Client: My target is a PAS/PAC sensor hybrid histidine kinase from a Nitrospirota bacterium: MKKILIVDDDDTIRDVLSYALSEFGYKTFKANNGVKALEALELNPDIEIVILDLRMPVMSGQELCPRLKKLKPSLKVIVSSAFVDEITLKELHDIGVRCILRKPYPLELLNDIITDLSRCQEI

My starting design is a 71-residue minibinder: SSSSKAAKRRSATALFKDIKKALFDFAEKIIEEKKDEEDEEEVRREVRAILFTLLNILDYILEFVLSLIDQ

Folding the sequences together gives this model.
Amino acid sequence: MKKILIVDDDDTIRDVLSYALSEFGYKTFKANNGVKALEALELNPDIEIVILDLRMPVMSGQELCPRLKKLKPSLKVIVSSAFVDEITLKELHDIGVRCILRKPYPLELLNDIITDLSRCQEI
Amino acid sequence: SSSSKAAKRRSATALFKDIKKALFDFAEKIIEEKKDEEDEEEVRREVRAILFTLLNILDYILEFVLSLIDQ
């Protein structure tokens, strides 16, 4: 059973995604900001995948990603965002984050990528 | 002014958050009304998939609105 951390400051998005992923058979953890995401990873070091939004208060996704990778280098990161500018895209690629899902995307696509992250190269 | 833009951005973000919450609440009501029916599981999955798509679209539209405010 894959363990997935959902990081999004929007309670509605976080809850819907948690419900949907749980129905696919994943165990989900939720964080409403980057500080809470780091705490969750420390408390649950077997979390394999993080799905995170770039636009968040307190700590942006761009600030969060390198901290998560430092804490757990094997962590797989999927970025879910409505907007990614060229500078941010380059920063994410430089730290090894290549799975970037631009909203809107169907839930089925997210599940396909979770099952095989090499699929990010096809999008 | 930049402080006026910040206030407009916060107002738009709050409005869209309220809209998303209302859609979520309505979707959960539909799911509850189908509880214990033969097709409960399929209805739940379909309603939540539609809700997820709508919430994604609202986030996309919000980013467009925010870009207009920044101009």

How does it sit?

Consultant: All structures and binding outcomes here are computed predictions, not measurements. The binder's second helix supplies most of the interface. Its L51, F52 and L55 cover a largely nonpolar patch formed by target T12, I13, V16, L17, Y105 and L107. On either side, binder R44 and R48 form salt bridges with target E23, while binder D59 and E63 pair with target K103 and R55. The first helix adds contacts through K20 and F24.

Client: The first candidate changes T to G at position 53, which has no steady target contact. Which direction does predicted binding move?

Consultant: Nowhere; it stays flat. Glycine makes no steady contact either, so this side chain seems dispensable. The starting design remains the parent sequence, meaning the best so far, on which each candidate is built.

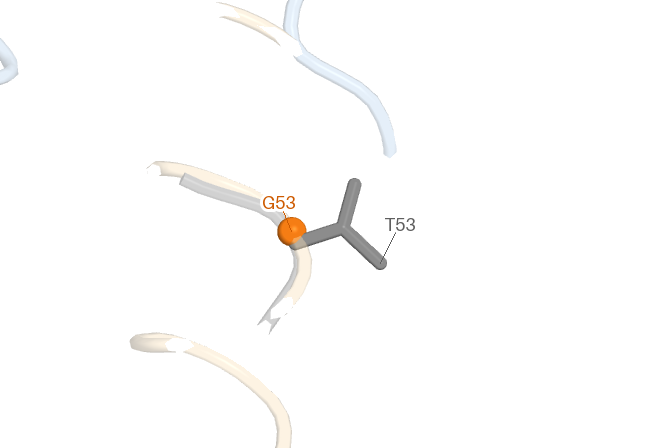
T to G at position 53, with the old side chain gray and the new orange; target residues, otherwise blue, are too distant to appear. Here and below, any dashes link polar atoms that lie close in one sampled model; the description keeps to bonds found in a majority of the models.

Client: Binder F24 rests on target T12, D15, V16 and Y19. True or false: with F to P at position 24, predicted binding falls below that of the parent sequence.

Consultant: True, it is predicted to bind less well. Proline reaches only target T12, and binder R44 loses its salt bridge. Losing the broad ring probably hurts, and proline may also distort the helix.

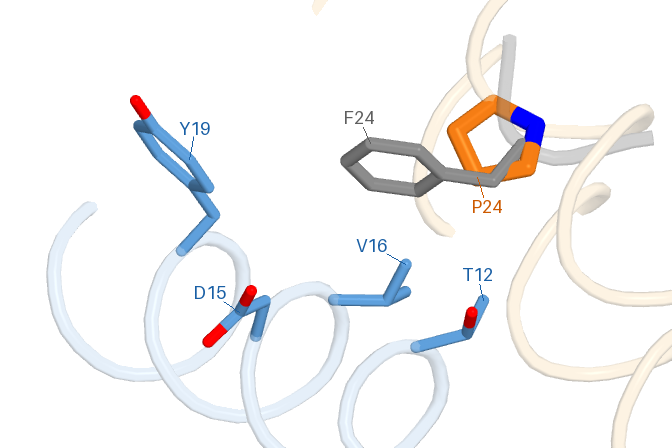
F to P at position 24, beside target T12, D15, V16 and Y19.

Client: Next come R to K at position 44, R to E at 45, L to F at 55 and E to N at 63. Originally, R44 pairs with target E23, R45 grazes it, L55 covers target T12, I13 and V16, and E63 meets target R55, A82 and F83. Tag the prediction: better, worse or tie.

Consultant: Worse, by far. The salt bridges from positions 44 and 63 vanish, and E45 puts negative charge near target E23. Phenylalanine keeps leucine's partners. Poorer charge matching or crowding could be responsible.

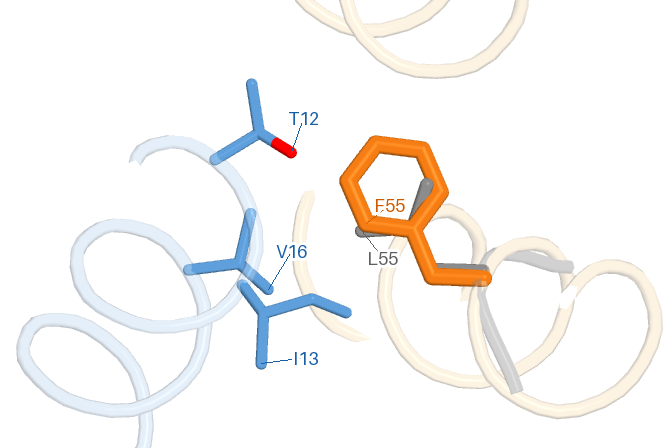
L to F at position 55, against target T12, I13 and V16.

Client: Binder R9 lies near the similarly positive target R55. Would R to K at position 9 improve predicted binding?

Consultant: Probably not; it looks unchanged. Lysine has no steady target contact, suggesting that the original repulsion matters little.

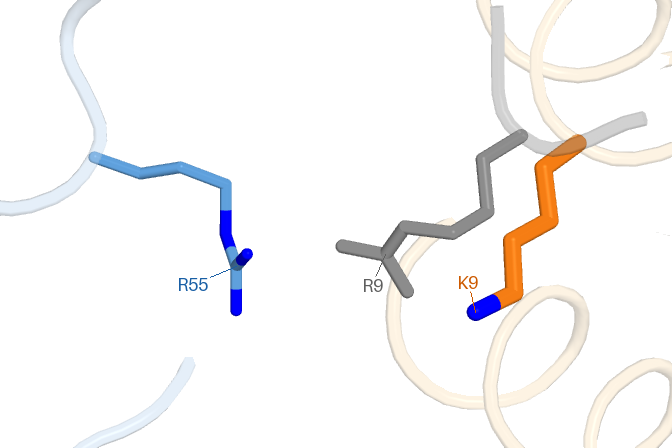
R to K at position 9, with target R55.

Client: Which way does modelled binding go with R to N at position 44 alone, where arginine pairs with target E23?

Consultant: It stays level. Asparagine instead touches and hydrogen-bonds to target Y19, while binder F24 loses that tyrosine and binder L55 loses target V16. The gains and losses may cancel.

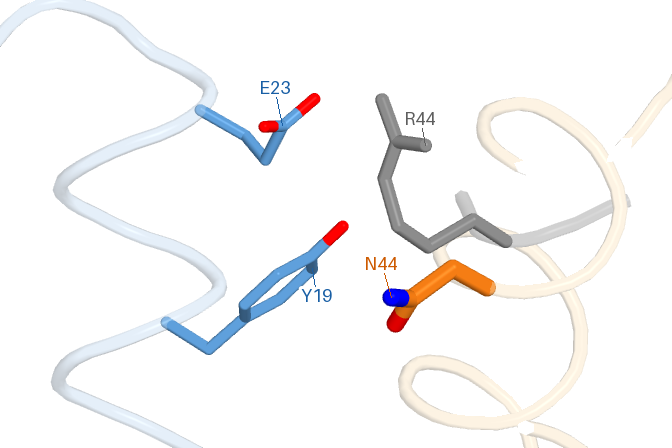
R to N at position 44, with target Y19 and E23.

Client: Now combine R to N at position 44, R to H at 45, L to V at 55 and E to W at 63. The arginines face target E23, the leucine covers target T12, I13 and V16, and the glutamate pairs with target R55. True or false: predicted binding drops.

Consultant: True, and steeply. N44 only brushes target E23, though H45 hydrogen-bonds to it. W63 lies against target R55, A82 and F83 without a salt bridge, and V55 retains only target I13. Valine may be too short for this patch, but its effect is not isolated.

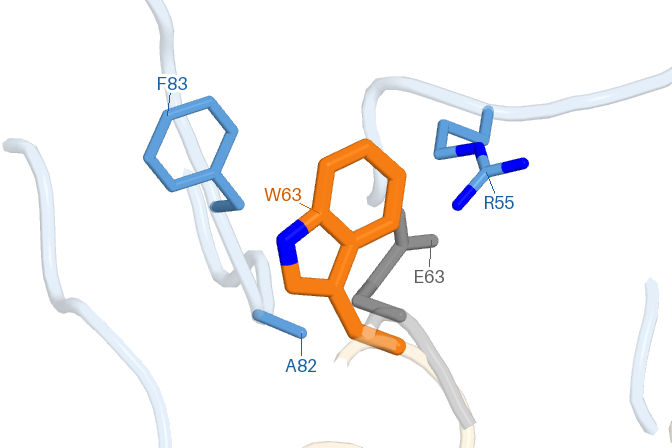
E to W at position 63, beside target R55, A82 and F83.

Client: Binder R45 hardly reaches target E23. Is R to K at position 45 predicted to be better, worse or a tie?

Consultant: A tie. Lysine settles against target E23, but this extra contact at the edge apparently adds little.

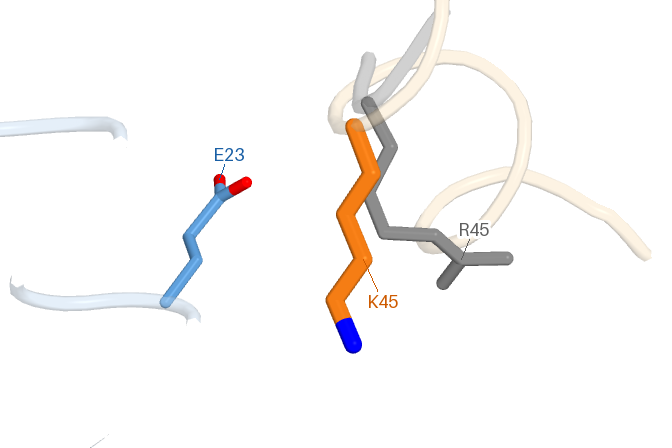
R to K at position 45, with target E23.

Client: Consider K to N at position 20, F to I at 52, Y to R at 60 and L to R at 66. Beforehand, K20 pairs with target D10, F52 contacts target V16, L17, Y105 and L107, Y60 rests on target P104, and L66 skims target R55. Would these make a better binder?

Consultant: Probably not; the prediction is far worse. N20 hydrogen-bonds to target D10, but I52 keeps only target V16 and L107, R60 makes only glancing contacts, and R66 brings positive charge against target R55. Lost aromatic packing and added repulsion are both plausible causes.

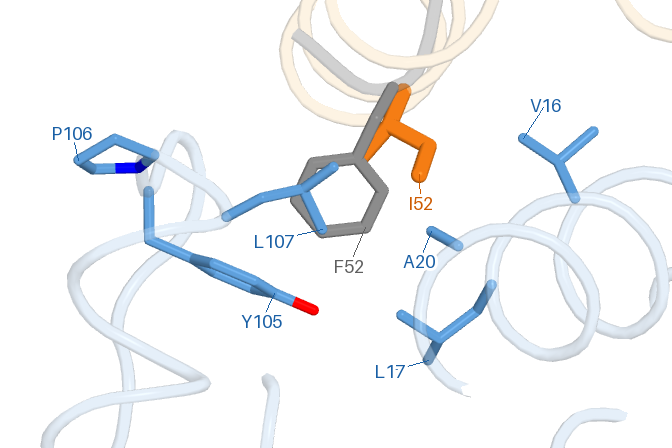
F to I at position 52, among target V16, L17, A20, Y105, P106 and L107.

Client: Where does predicted binding move with just F to N at position 52, taking that ring off target V16, L17, Y105 and L107?

Consultant: Downward. Asparagine hydrogen-bonds to the backbone of target Y105 and touches L107, but misses V16 and L17. A small polar group probably cannot replace a large ring on this greasy surface.

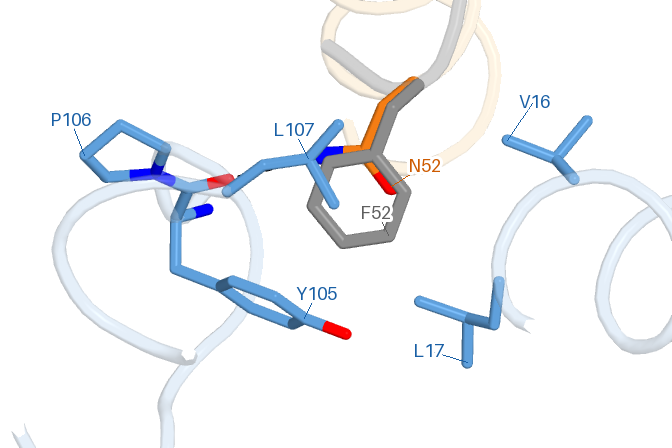
F to N at position 52, among target V16, L17, Y105, P106 and L107.

Client: Take R to H at position 45, R to Y at 48, L to M at 55 and N to Y at 56. R45 grazes target E23, R48 meets target Y19 and E23, and L55 covers its usual patch. N56 touches target K103 and P104 and hydrogen-bonds to the Y105 backbone. True or false: expected binding weakens.

Consultant: True, by a wide margin. H45 reaches target F24, Y48 contacts target Y19, A20 and E23, M55 keeps leucine's partners, and Y56 adds target I13. These plentiful contacts do not readily explain the drop, though a salt bridge and the backbone hydrogen bond are gone.

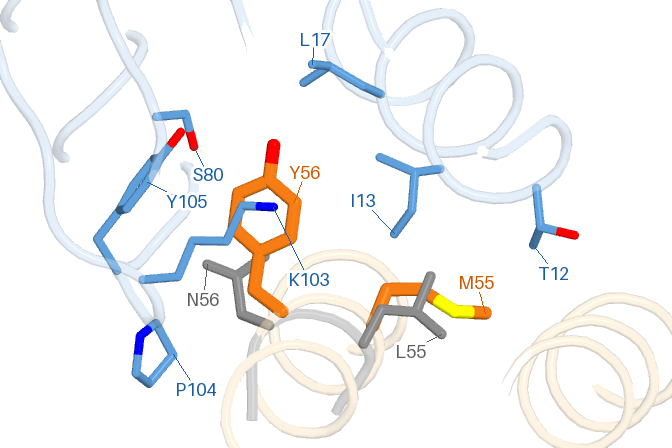
N to Y at position 56 and L to M at 55, with target T12, I13, L17, S80, K103, P104 and Y105.

Client: Another candidate has R to K at position 44, R to L at 48, N to L at 56 and E to Q at 63. Both arginines pair with target E23, N56 bonds to the target Y105 backbone, and E63 pairs with target R55. How do you tag this prediction: better, worse or tie?

Consultant: Better, and it becomes the parent sequence. K44 keeps the salt bridge, L48 lies on target Y19 and A20, and L56 fits against target I13, K103, P104 and Y105. Q63 hydrogen-bonds to target R55 and still touches A82 and F83. The leucines may suit these nonpolar surfaces without tyrosine's bulk, but no single substitution can take the credit.

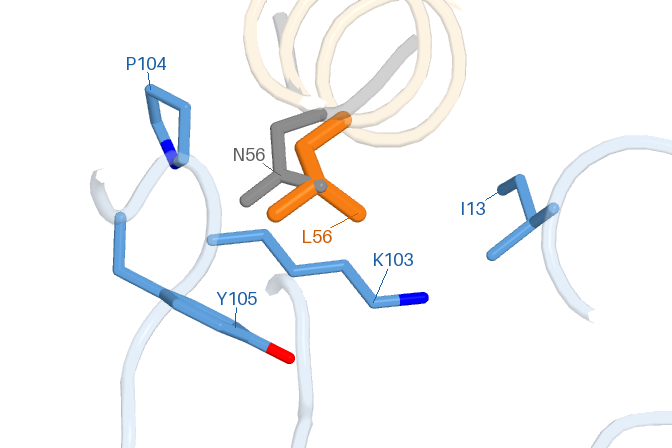
N to L at position 56, against target I13, K103, P104 and Y105.

Client: Binder D25 has no lasting contact with the target. Would D to K at position 25 help predicted binding?

Consultant: Probably, yes, and this substitution joins the parent sequence. Lysine has no lasting contact either, so contacts do not explain the gain. An effect on overall charge or helix stability is possible.

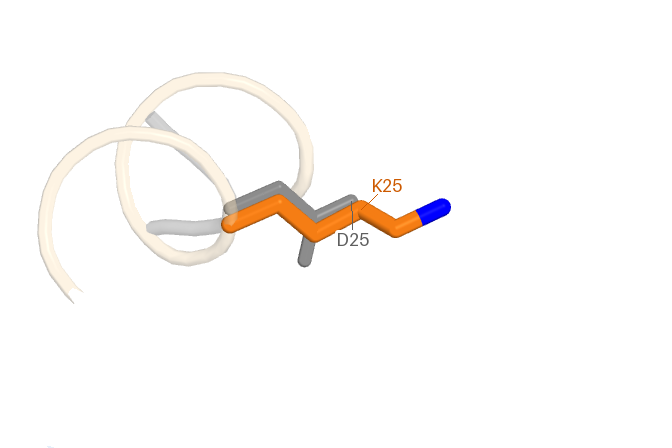
D to K at position 25, with no target residue near enough to draw.

Client: Binder L48 sits on target Y19 and A20. Which direction does computed binding take with L to A at position 48?

Consultant: Downward. Alanine keeps target Y19 but loses A20, and binder K44 lets go of target E23. Leucine's longer reach probably fills this spot and steadies the neighbouring salt bridge.

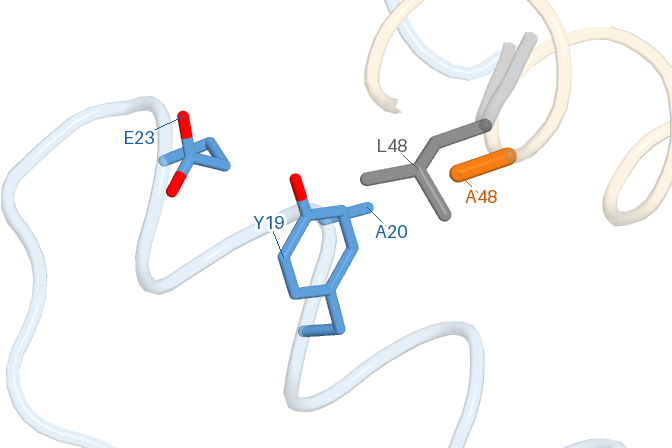
L to A at position 48, with target Y19, A20 and E23.

Client: Next are I to F at position 31, T to V at 53, L to I at 55 and Y to E at 60. Currently I31 brushes target Y19, T53 skims target P104 through P106, L55 covers target T12, I13 and V16, and Y60 rests on target A82 and F83. True or false: predicted binding no longer matches the parent sequence.

Consultant: True, it is modelled as weaker. F31 settles on target Y19, V53 stays marginal and I55 keeps the same partners, but E60 loses target F83. The missing tyrosine ring or isoleucine's different branching might contribute.

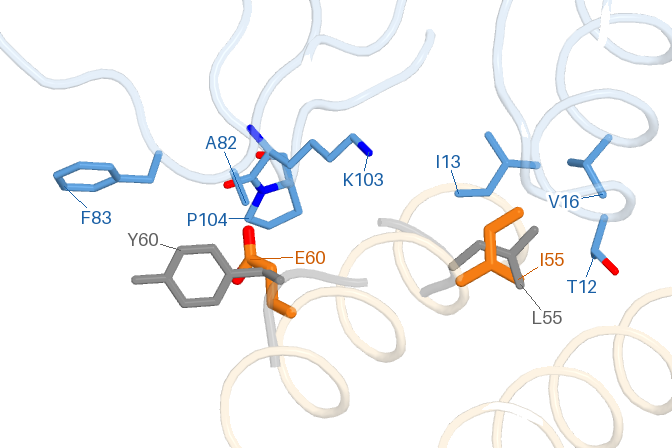
L to I at position 55 and Y to E at 60, with target T12, I13, V16, A82, F83, K103 and P104.

Client: What about F to V at position 24, R to K at 45, A to G at 49 and L to H at 56? Binder F24 touches target T12, V16 and Y19, R45 bonds to the target E23 backbone, A49 meets target L107, and L56 lies along target K103 through Y105. Better, worse or tie?

Consultant: Much worse in the prediction. V24 and G49 scarcely reach the target, and K45 shifts to target F24. H56 keeps leucine's partners and adds target I13, while binder D59 loses its salt bridge to target K103. Thinner packing and a partly buried polar ring may share the blame.

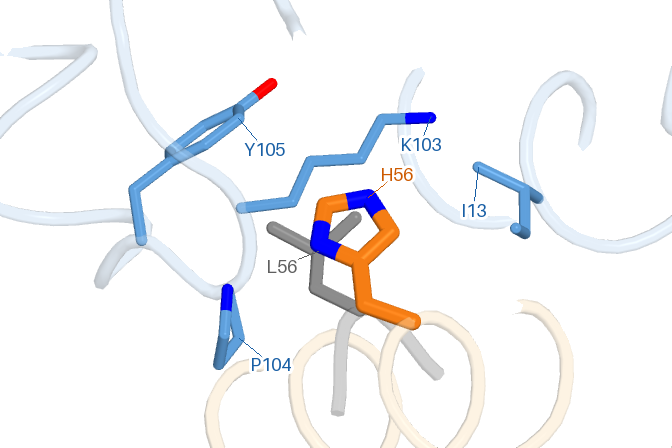
L to H at position 56, beside target I13, K103, P104 and Y105.

Client: Binder K20 pairs with target D10 and touches T12. Would K to G at position 20 be an improvement?

Consultant: Probably not; predicted binding looks about the same. Glycine merely grazes target T12, so the salt bridge seems expendable, perhaps because water competes for those charges.

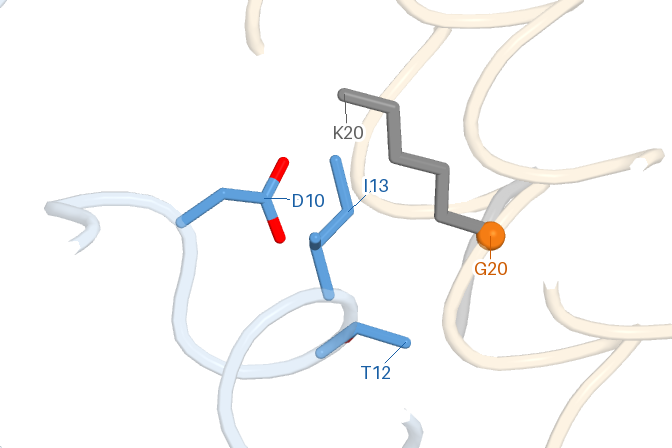
K to G at position 20, near target D10, T12 and I13.

Client: Binder F64 makes only faint contact with target F83. Which way does F to S at position 64 move expected binding?

Consultant: Neither way. Serine's contact is similarly faint, suggesting that this position lies outside the working interface.

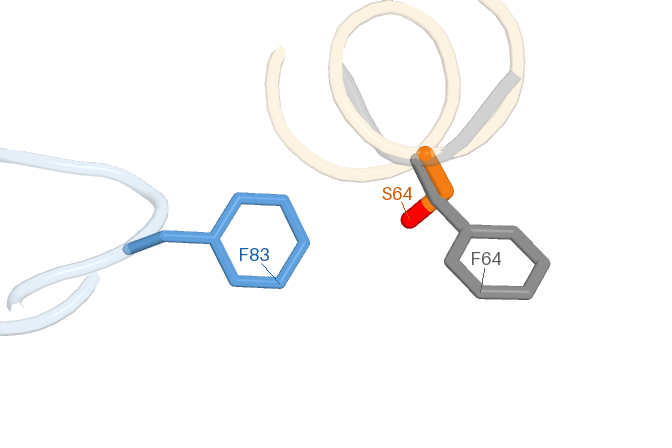
F to S at position 64, with target F83.

Client: Consider L to F at positions 55 and 56, I to L at 57 and D to P at 59. The leucines cover target T12, I13, V16 and K103 through Y105, I57 touches target P104, and D59 pairs with target R55 and K103. True or false: predicted binding suffers.

Consultant: True, severely. The binder cannot be placed reliably, so its new contacts are unknown. Proline may break the main binding helix, and the adjacent rings may overcrowd the interface.

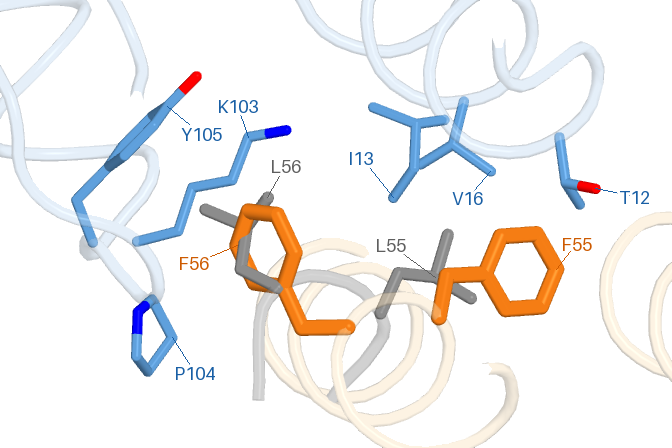
L to F at positions 56 and 55, with target T12, I13, V16, K103, P104 and Y105.

Client: Which design comes out best overall?

Consultant: The one carrying D to K at position 25, R to K at 44, R to L at 48, N to L at 56 and E to Q at 63. It is predicted to bind better than the start, with a confidently modelled interface: SSSSKAAKRRSATALFKDIKKALFKFAEKIIEEKKDEEDEEEVKREVLAILFTLLLILDYILQFVLSLIDQ

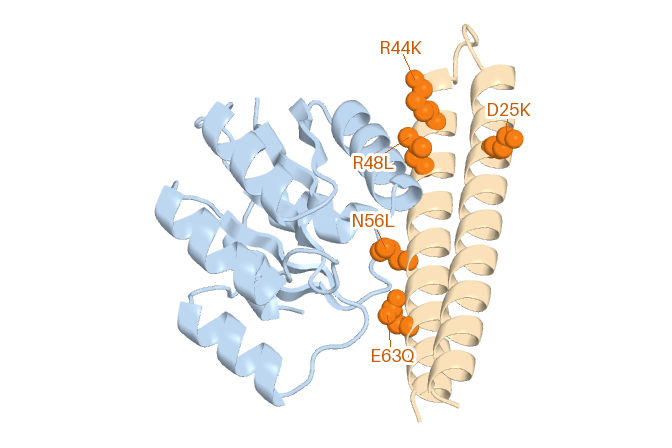
The whole final complex, with the target pale blue, the binder pale orange and side chains changed from the start as orange spheres.

Client: So what does this target want from a binder?

Consultant: The predictions favor an unbroken helix with a well-fitted nonpolar face. Single substitutions support binder F52 against target L17, Y105 and L107, and binder L48 against target Y19 and A20. Binder F24 also appears useful, though its only isolated replacement is proline. L51, L55, L56, I57 and Y60 complete the binder's face, on evidence from contacts or combined substitutions.

Around that core, the favored design has polar partners: K44 for target E23, D59 for target K103 and R55, and Q63 for target R55. Lysine is preferred to aspartate at binder position 25, while positions 9, 20, 44, 45, 53 and 64 each tolerate a single substitution.

The predictions argue against shrinking binder positions 48 or 52 and against proline in the contacting helices. More tentatively, they discourage like charges beside target E23 or R55, and swapping the leucines at binder positions 55 and 56 for rings or other shapes, even when those touch as much of the target.